User: The target is a DNA-binding transcriptional regulator of the MarR family, possibly just one domain of it.

Target sequence: MKKFKTGELLGKSSRLLSNKLTQGLTKHQIELTPEQWMVLEVLVNEPKSQKEICEITLKNKASINSLVSNLIKTGLVSKSVSESDKRNNVISITDLGIQIKKASNQVASETLDIALEGLSSKDIETLNGYLLKIKNNLIK

Starting binder, an 83-residue minibinder: DDDDEDESAVSAAEKALRRFLRSGNQNKPQFRSHRAFIRFIRSRILSSSGASSASKARLLSKLNDLQRQLDRAEKKAEKKAAS

Predicted structure:
């Protein structure tokens, strides 16, 4: 059945892409996991609370707590008190975190170039549209 | 241009290191993170085919200076923790 093949391809492609990214990061001696990379991506433009990070990444509180704690320990993010509400903590990417994120983006771009070889810009736009629809159906 | 990107990366490493060395929160994982980034930039510069020998030498010399600053600071922090 066509729908079962779609589910299989989505799962396999996602795992292969993640594995390839991990291999590239290791090759370039970037000490960052794909999950940590995702957290840095969420924070690259502005600080966010842990609740906001959970909502954007679709990960539970315990997982985000662990990722953030590790990123603080390695100096890639910092925790501070919100200026508007001192009872709230916000997570910010550090200068070093921004630079490691930029370096990781280069590896991610190379990984995606490999994965998307042979697809036109129009093919990629169409694929993105299908994936977005699937995502939105599952979030409801 | 590769030369501009490498120069920007070295400048960013220096800025990040300066801020870190002025901070009151220096630990072994943080020293390792800075060292790893310096190593990443060095590897990229050494593998670059588009940069002049003079440009590479200047940037590598700067990275060596940053590495020495990091090593001195780590030794200082280790002495403080041992006392």
């Amino acid at each position: 059945m066509k729908k079962f093949k779609t589910g299989e391809l989505l799962g396999k492609s996602s795992r292969l892409l993640s594995n390839k990214l991990t291999q590239g990061l290791t090759k370039h001696q970037i000490e960052l996991t794909p999950e940590q990379w995702m957290v840095l991506e969420v924070l690259v433009n502005e600080p966010k609370s842990q609740k906001e990070i959970c909502e954007i990444t679709l990960k539970n509180k315990a997982s985000i707590n662990s990722l953030v704690s590790n990123l603080i320990k390695t100096g890639l993010v910092s925790k501070s008190v919100s200026e508007s509400d001192k009872r709230n903590n916000v997570i910010s990417i550090t200068d070093l975190g921004i630079q490691i994120k930029k370096a990781s983006n280069q590896v991610a771009s190379e990984t995606l170039d490999i994965a998307l070889e042979g697809l036109s810009s129009k093919d990629i736009e169409t694929l993105n549209g299908y994936l977005l629809k699937i995502k939105n159906n599952l979030i409801k | 241009d590769d030369d501009d990107e490498d120069e920007s990366a070295v400048s960013a490493a220096e800025k990040a290191l300066r801020r870190f060395l002025r901070s009151g929160n220096q630990n072994k994982p943080q020293f390792r993170s800075h060292r790893a980034f310096i190593r990443f930039i060095r590897s990229r510069i050494l593998s670059s085919s588009g940069a002049s020998s003079a440009s590479k030498a200047r940037l590598l010399s700067k990275l060596n200076d940053l590495q020495r600053q990091l090593d001195r600071a780590e030794k200082k922090a280790e002495k403080k923790a041992a006392s």

Where does the binder sit?

Reply: Its first two helices lie against a site of helices and loops around target residues 27–31, 73–76 and 95–106. All structures and binding outcomes here are computed, not measured.

User: The binder's Ala36, in helix 2, grazes target Gln29. Sort Ala36→Ser by its prediction: stronger binder, weaker binder or no change.

Reply: No real change is predicted. The hydroxyl hydrogen-bonds to the backbone of target Gln29, apparently for little gain. The starting design remains the incumbent, the best so far.

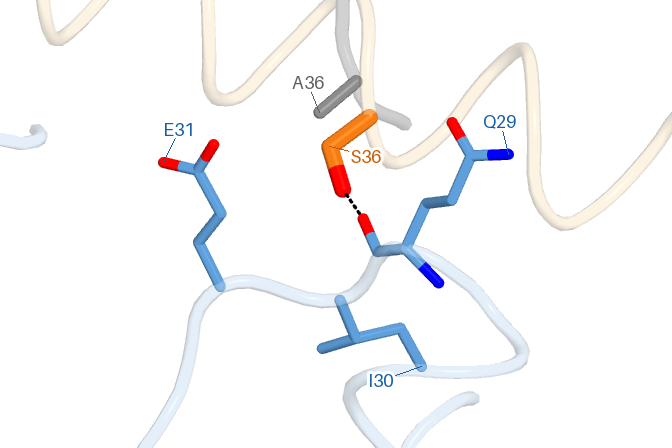
Ala36→Ser beside target Gln29, Ile30 and Glu31, with the old side chain gray, the new one orange and target residues blue. The close-ups each come from a single predicted structure, whose polar contacts are dashed; a bond that most other predictions lack is treated as absent in the text.

User: Gly50, in a binder loop, has no steady target contact. Is predicted binding preserved, improved or reduced following Gly50→Thr?

Reply: Reduced, and the mutant has no reliable pose. Contacts don't explain this; perhaps the loop needs glycine's flexibility. Gly50 stays.

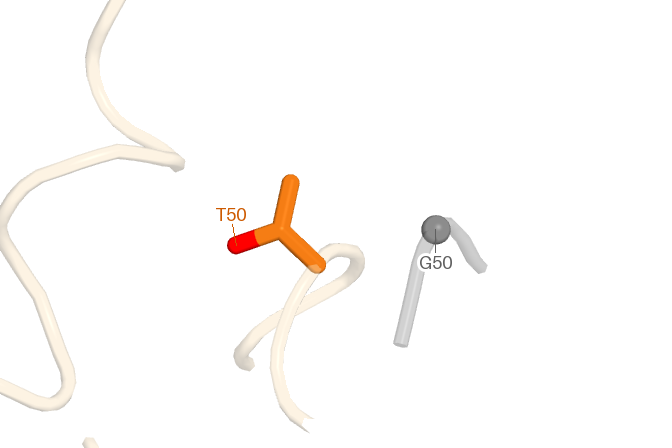
Gly50→Thr laid onto the earlier design's pose, with no target residue close enough to draw.

User: Ser61, in binder helix 3, also lacks a steady contact. Does the modelled Ser61→Ala mutant hold on as well as before?

Reply: Yes, about as well in the prediction. Alanine makes no lasting contact either, and the incumbent stands.

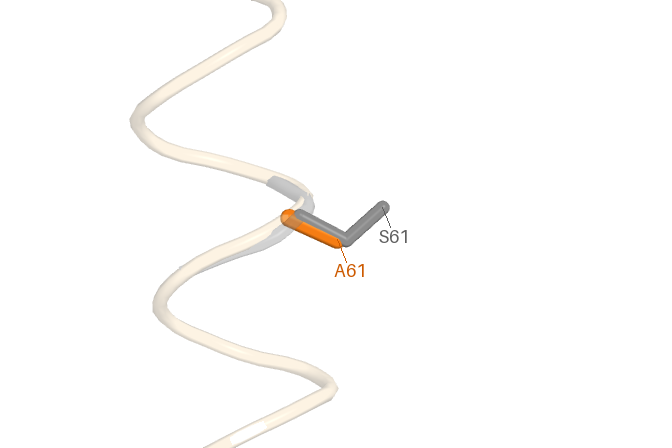
Ser61→Ala, with no target residue near enough to show.

User: Phe37, in binder helix 2, rests against target Leu96 and Gln99. Is Phe37→Glu predicted to be stronger, weaker or unchanged?

Reply: Weaker by prediction, with an uncertain placement. A carboxylate is probably a poor substitute for a ring covering leucine. Phe37 stays.

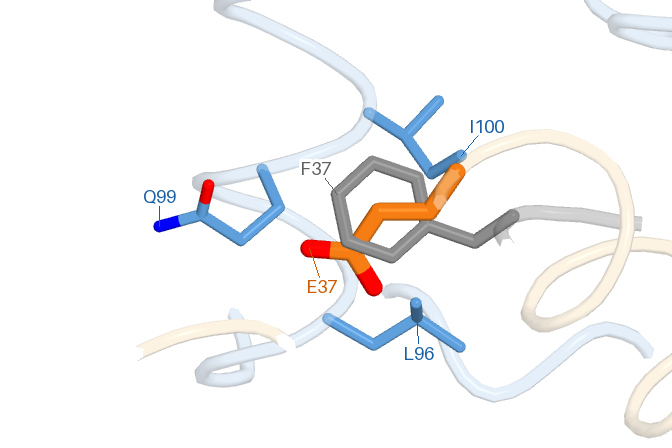
Phe37→Glu with target Leu96, Gln99 and Ile100.

User: In binder helix 2, Gln30 touches target Thr74 and His34 touches target Leu96. Do Gln30→Asp and His34→Gln together preserve, improve or reduce predicted binding?

Reply: They reduce it, leaving no trustworthy pose. The added charge or the lost ring could be responsible, but the pair can't be separated. Neither is kept.

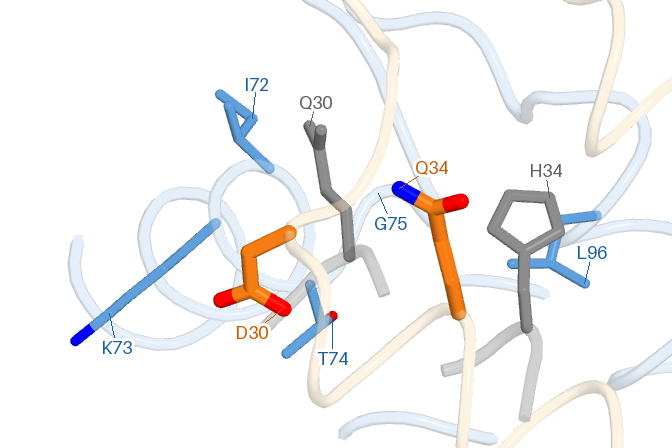
Gln30→Asp and His34→Gln laid onto the earlier pose, near target Lys73, Thr74 and Leu96.

User: Binder Pro29, in helix 2, lies against target Lys73 and Thr74, while Ala36 skims target Gln29. With Pro29→Gly and Ala36→Asn, is the predicted hold as good?

Reply: Yes, and even better, as modelled. Gly29 only brushes target Lys73 and Thr74, and Asn36 brushes target Gln29 and Glu31. Such faint contacts don't explain the gain, and neither edit can claim it alone. Both enter the incumbent.

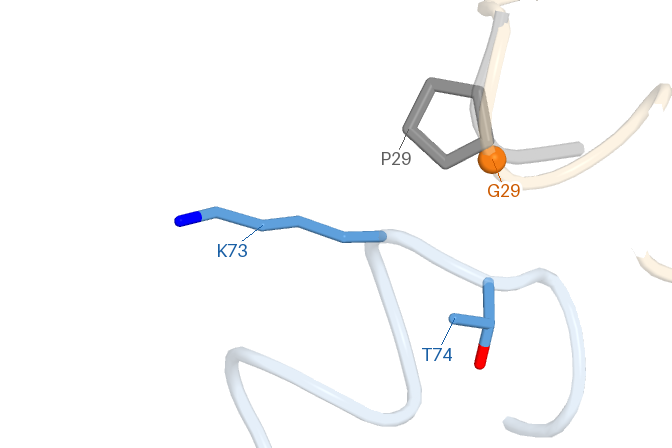
Pro29→Gly beside target Lys73 and Thr74.

User: In binder helix 2, Arg32 forms a salt bridge with target Glu31, and Phe37 now covers target Leu96, Gln99 and Ile100. Sort Arg32→Gly plus Phe37→His: stronger, weaker or unchanged?

Reply: Predicted weaker, without a dependable pose. Losing the charge pair, loosening the helix with glycine or making the ring polar could each contribute. The incumbent stands.

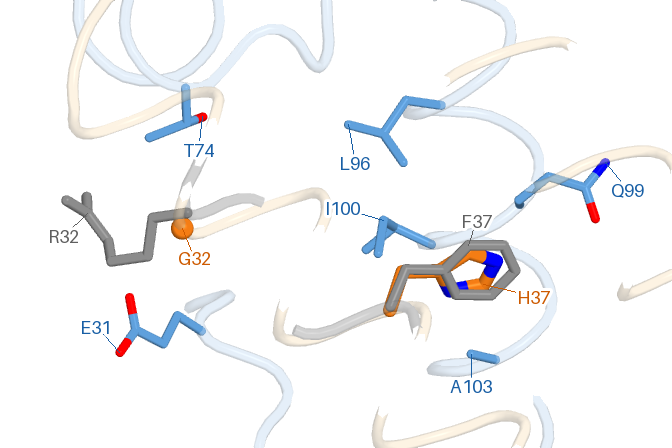
Arg32→Gly and Phe37→His with target Glu31, Leu96, Gln99 and Ile100.

User: Ala16, in binder helix 1, touches target Leu96. Is predicted binding preserved, improved or reduced following Ala16→Leu?

Reply: Greatly improved. Leucine reaches target Asp95, Leu96 and Gln99, although binder Phe37 loses touch with Leu96. The larger nonpolar side chain likely fills space that alanine leaves empty. This mutant becomes the incumbent.

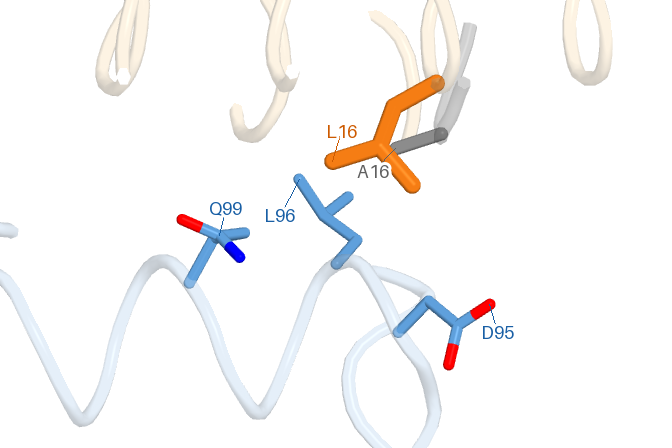
Ala16→Leu against target Asp95, Leu96 and Gln99.

User: Binder Phe37 still contacts target Gln99 and Ile100. Is Phe37→Ser expected to hold on as well?

Reply: No, far less well in the prediction, and its position is doubtful. Like glutamate, serine probably cannot supply the broad nonpolar surface this patch seems to need. Phe37 stays.

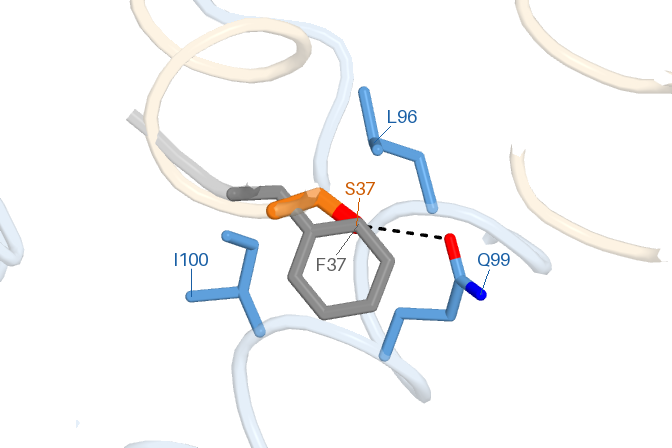
Phe37→Ser with target Leu96, Gln99 and Ile100.

User: In binder helix 2, Ser33 hydrogen-bonds to the backbone of target Thr74, and Phe40 sits against target His28, Ile30, Ala103 and Gln106. Which bin suits Ser33→Met with Phe40→Glu: stronger, weaker or no change?

Reply: Much weaker, by prediction. Met33 gives up the hydrogen bond but touches target Glu31, Thr74, Leu76, Leu96 and Ile100, and binder Asn36 gains a hydrogen bond to Glu31. Glu40 retains only target Ile30 and Ala103. A charge on that nonpolar patch may be costly, though methionine could also crowd the interface. Neither edit is kept.

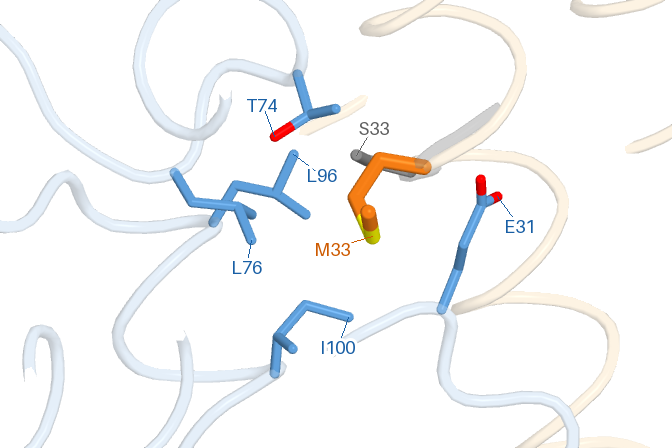
Ser33→Met among target Glu31, Thr74, Leu76, Leu96 and Ile100.

User: The incumbent's Asn36 leans on target Glu31. Does Asn36→Ser preserve, improve or reduce predicted binding?

Reply: It roughly preserves it. Serine hydrogen-bonds to the backbone of target Gln29 and Glu31, so either small polar residue seems to suit this loop. Asn36 stays.

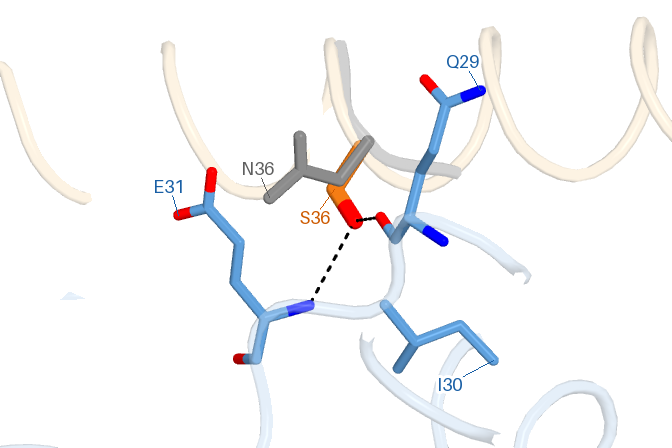
Asn36→Ser beside target Gln29, Ile30 and Glu31.

User: Ala9, in binder helix 1, has no steady target contact. Does the modelled Ala9→Phe mutant hold on as well as before?

Reply: Yes, and the predicted hold is better. The ring meets target Lys102 and Ala103, plausibly burying alanine's methyl group and lysine's hydrocarbon stem. Meanwhile binder Asn36 gains a hydrogen bond to target Glu31, and binder Phe40 loses target Gln106. Phe9 joins the incumbent.

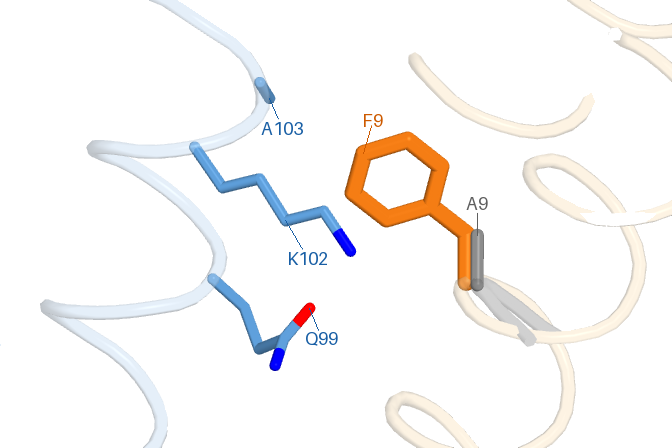
Ala9→Phe with target Gln99, Lys102 and Ala103.

User: Binder Asn36 now has that bond to target Glu31, and Phe40 contacts target His28, Ile30 and Ala103. Sort Asn36→Ser with Phe40→Tyr: stronger, weaker or no change?

Reply: Essentially no predicted change. Serine again bonds to the backbone of target Gln29 and Glu31, and tyrosine keeps all of phenylalanine's partners, suggesting that either ring fits. The incumbent stands.

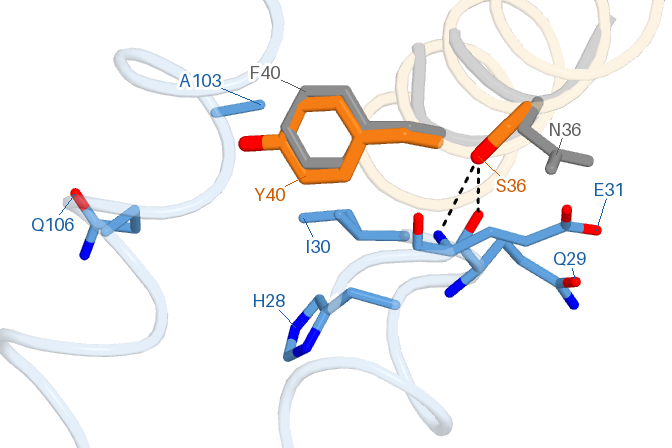
Asn36→Ser and Phe40→Tyr with target His28, Gln29, Ile30, Glu31 and Ala103.

User: From those same ring contacts, is predicted binding preserved, improved or reduced following the binder edit Phe40→Gln?

Reply: Reduced. Glutamine touches only target Ile30. Binder Asn36 trades its bond to target Glu31 for bonds to the backbone of Gln29 and Glu31, and binder Phe37 regains target Leu96, but these apparently can't replace an aromatic ring. Phe40 stays.

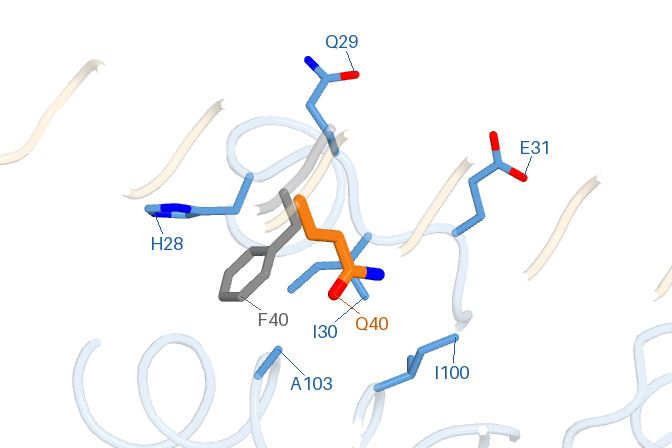
Phe40→Gln near target His28, Ile30 and Ala103.

User: Binder Leu16 nestles against target Asp95, Leu96 and Gln99. Is Leu16→His predicted to hold on as well?

Reply: No, the computed hold is far weaker. Histidine touches only target Asp95. Its flat, polar ring seems unable to fit against Leu96 as leucine does, so bulk alone is probably not enough. Leu16 stays.

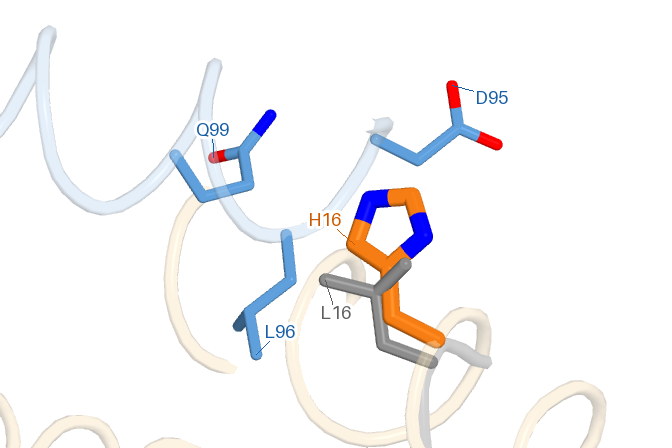
Leu16→His with target Asp95, Leu96 and Gln99.

User: Ser43, in binder helix 2, makes no steady target contact. Sort Ser43→Tyr: stronger binder, weaker binder or no change.

Reply: A stronger binder, as predicted from the modelled complex. Tyrosine lies against target Lys27, His28 and Gln29, and binder Phe37 recovers target Leu96. The ring likely extends the interface over surface beyond serine's reach. This mutant is the new incumbent.

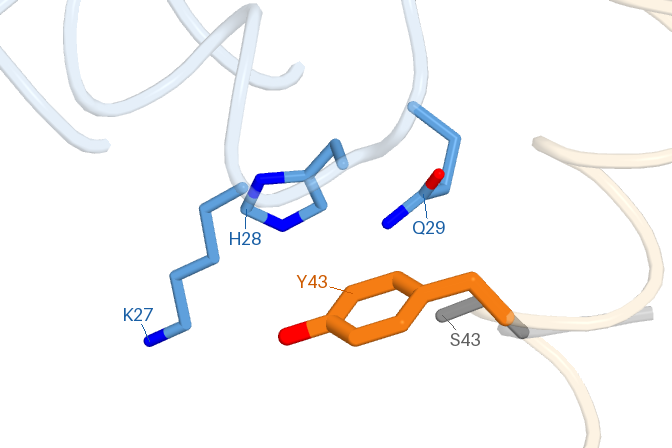
Ser43→Tyr against target Lys27, His28 and Gln29.

User: Binder Phe9 now contacts target Lys102, Ala103 and Gln106. Is predicted binding preserved, improved or reduced following Phe9→Arg?

Reply: Reduced. Arginine merely skims target Gln106. Binder Arg44 gains a hydrogen bond to target His28, but binder Glu5 loses its salt bridge to target Lys102, and binder Tyr43 loses target Gln29. Removing the ring and placing a positive charge near Lys102 probably both hurt. Phe9 stays.

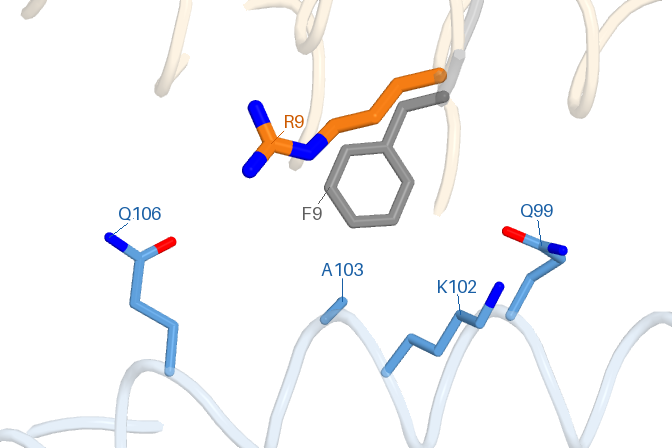
Phe9→Arg near target Gln99, Lys102, Ala103 and Gln106.

User: Which design comes out best overall?

Reply: The one carrying Ala9→Phe, Ala16→Leu, Pro29→Gly, Ala36→Asn and Ser43→Tyr. It is predicted to bind far better than the start, and its modelled interface is confident.

Final sequence: DDDDEDESFVSAAEKLLRRFLRSGNQNKGQFRSHRNFIRFIRYRILSSSGASSASKARLLSKLNDLQRQLDRAEKKAEKKAAS

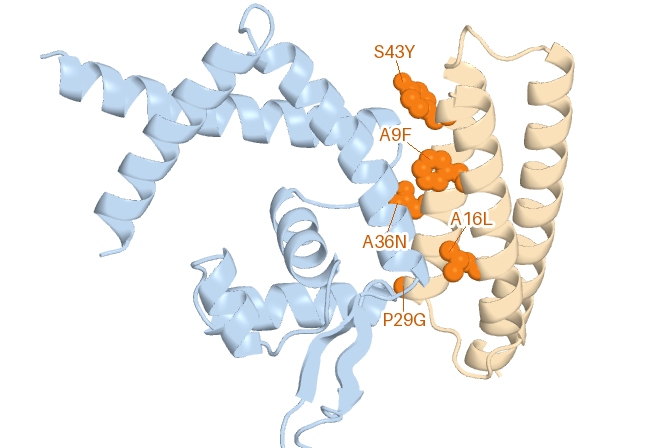
The whole final complex, with the target pale blue, the binder pale orange and side chains that differ from the start as orange spheres.

User: What does this target want from a binder?

Reply: The predictions favor large nonpolar or aromatic side chains along two helices. From binder helix 1, Phe9 covers target Lys102 and Ala103, and Leu16 covers target Asp95, Leu96 and Gln99. From helix 2, Phe37 meets target Leu96, Gln99 and Ile100, phenylalanine or tyrosine at 40 meets target His28, Ile30 and Ala103, and Tyr43 reaches target Lys27, His28 and Gln29.

Polar contacts surround these, though their individual worth is untested. Binder Glu5 pairs with target Lys102, binder Arg19 with target Asp95, and binder Arg32 and Arg39 with target Glu31. Binder Ser33 bonds to the backbone of target Thr74, while asparagine or serine suits binder position 36.

The predictions argue against swapping the binder's Phe9, Leu16, Phe37 or Phe40 for charged or strongly polar residues, and against threonine in place of the loop's Gly50.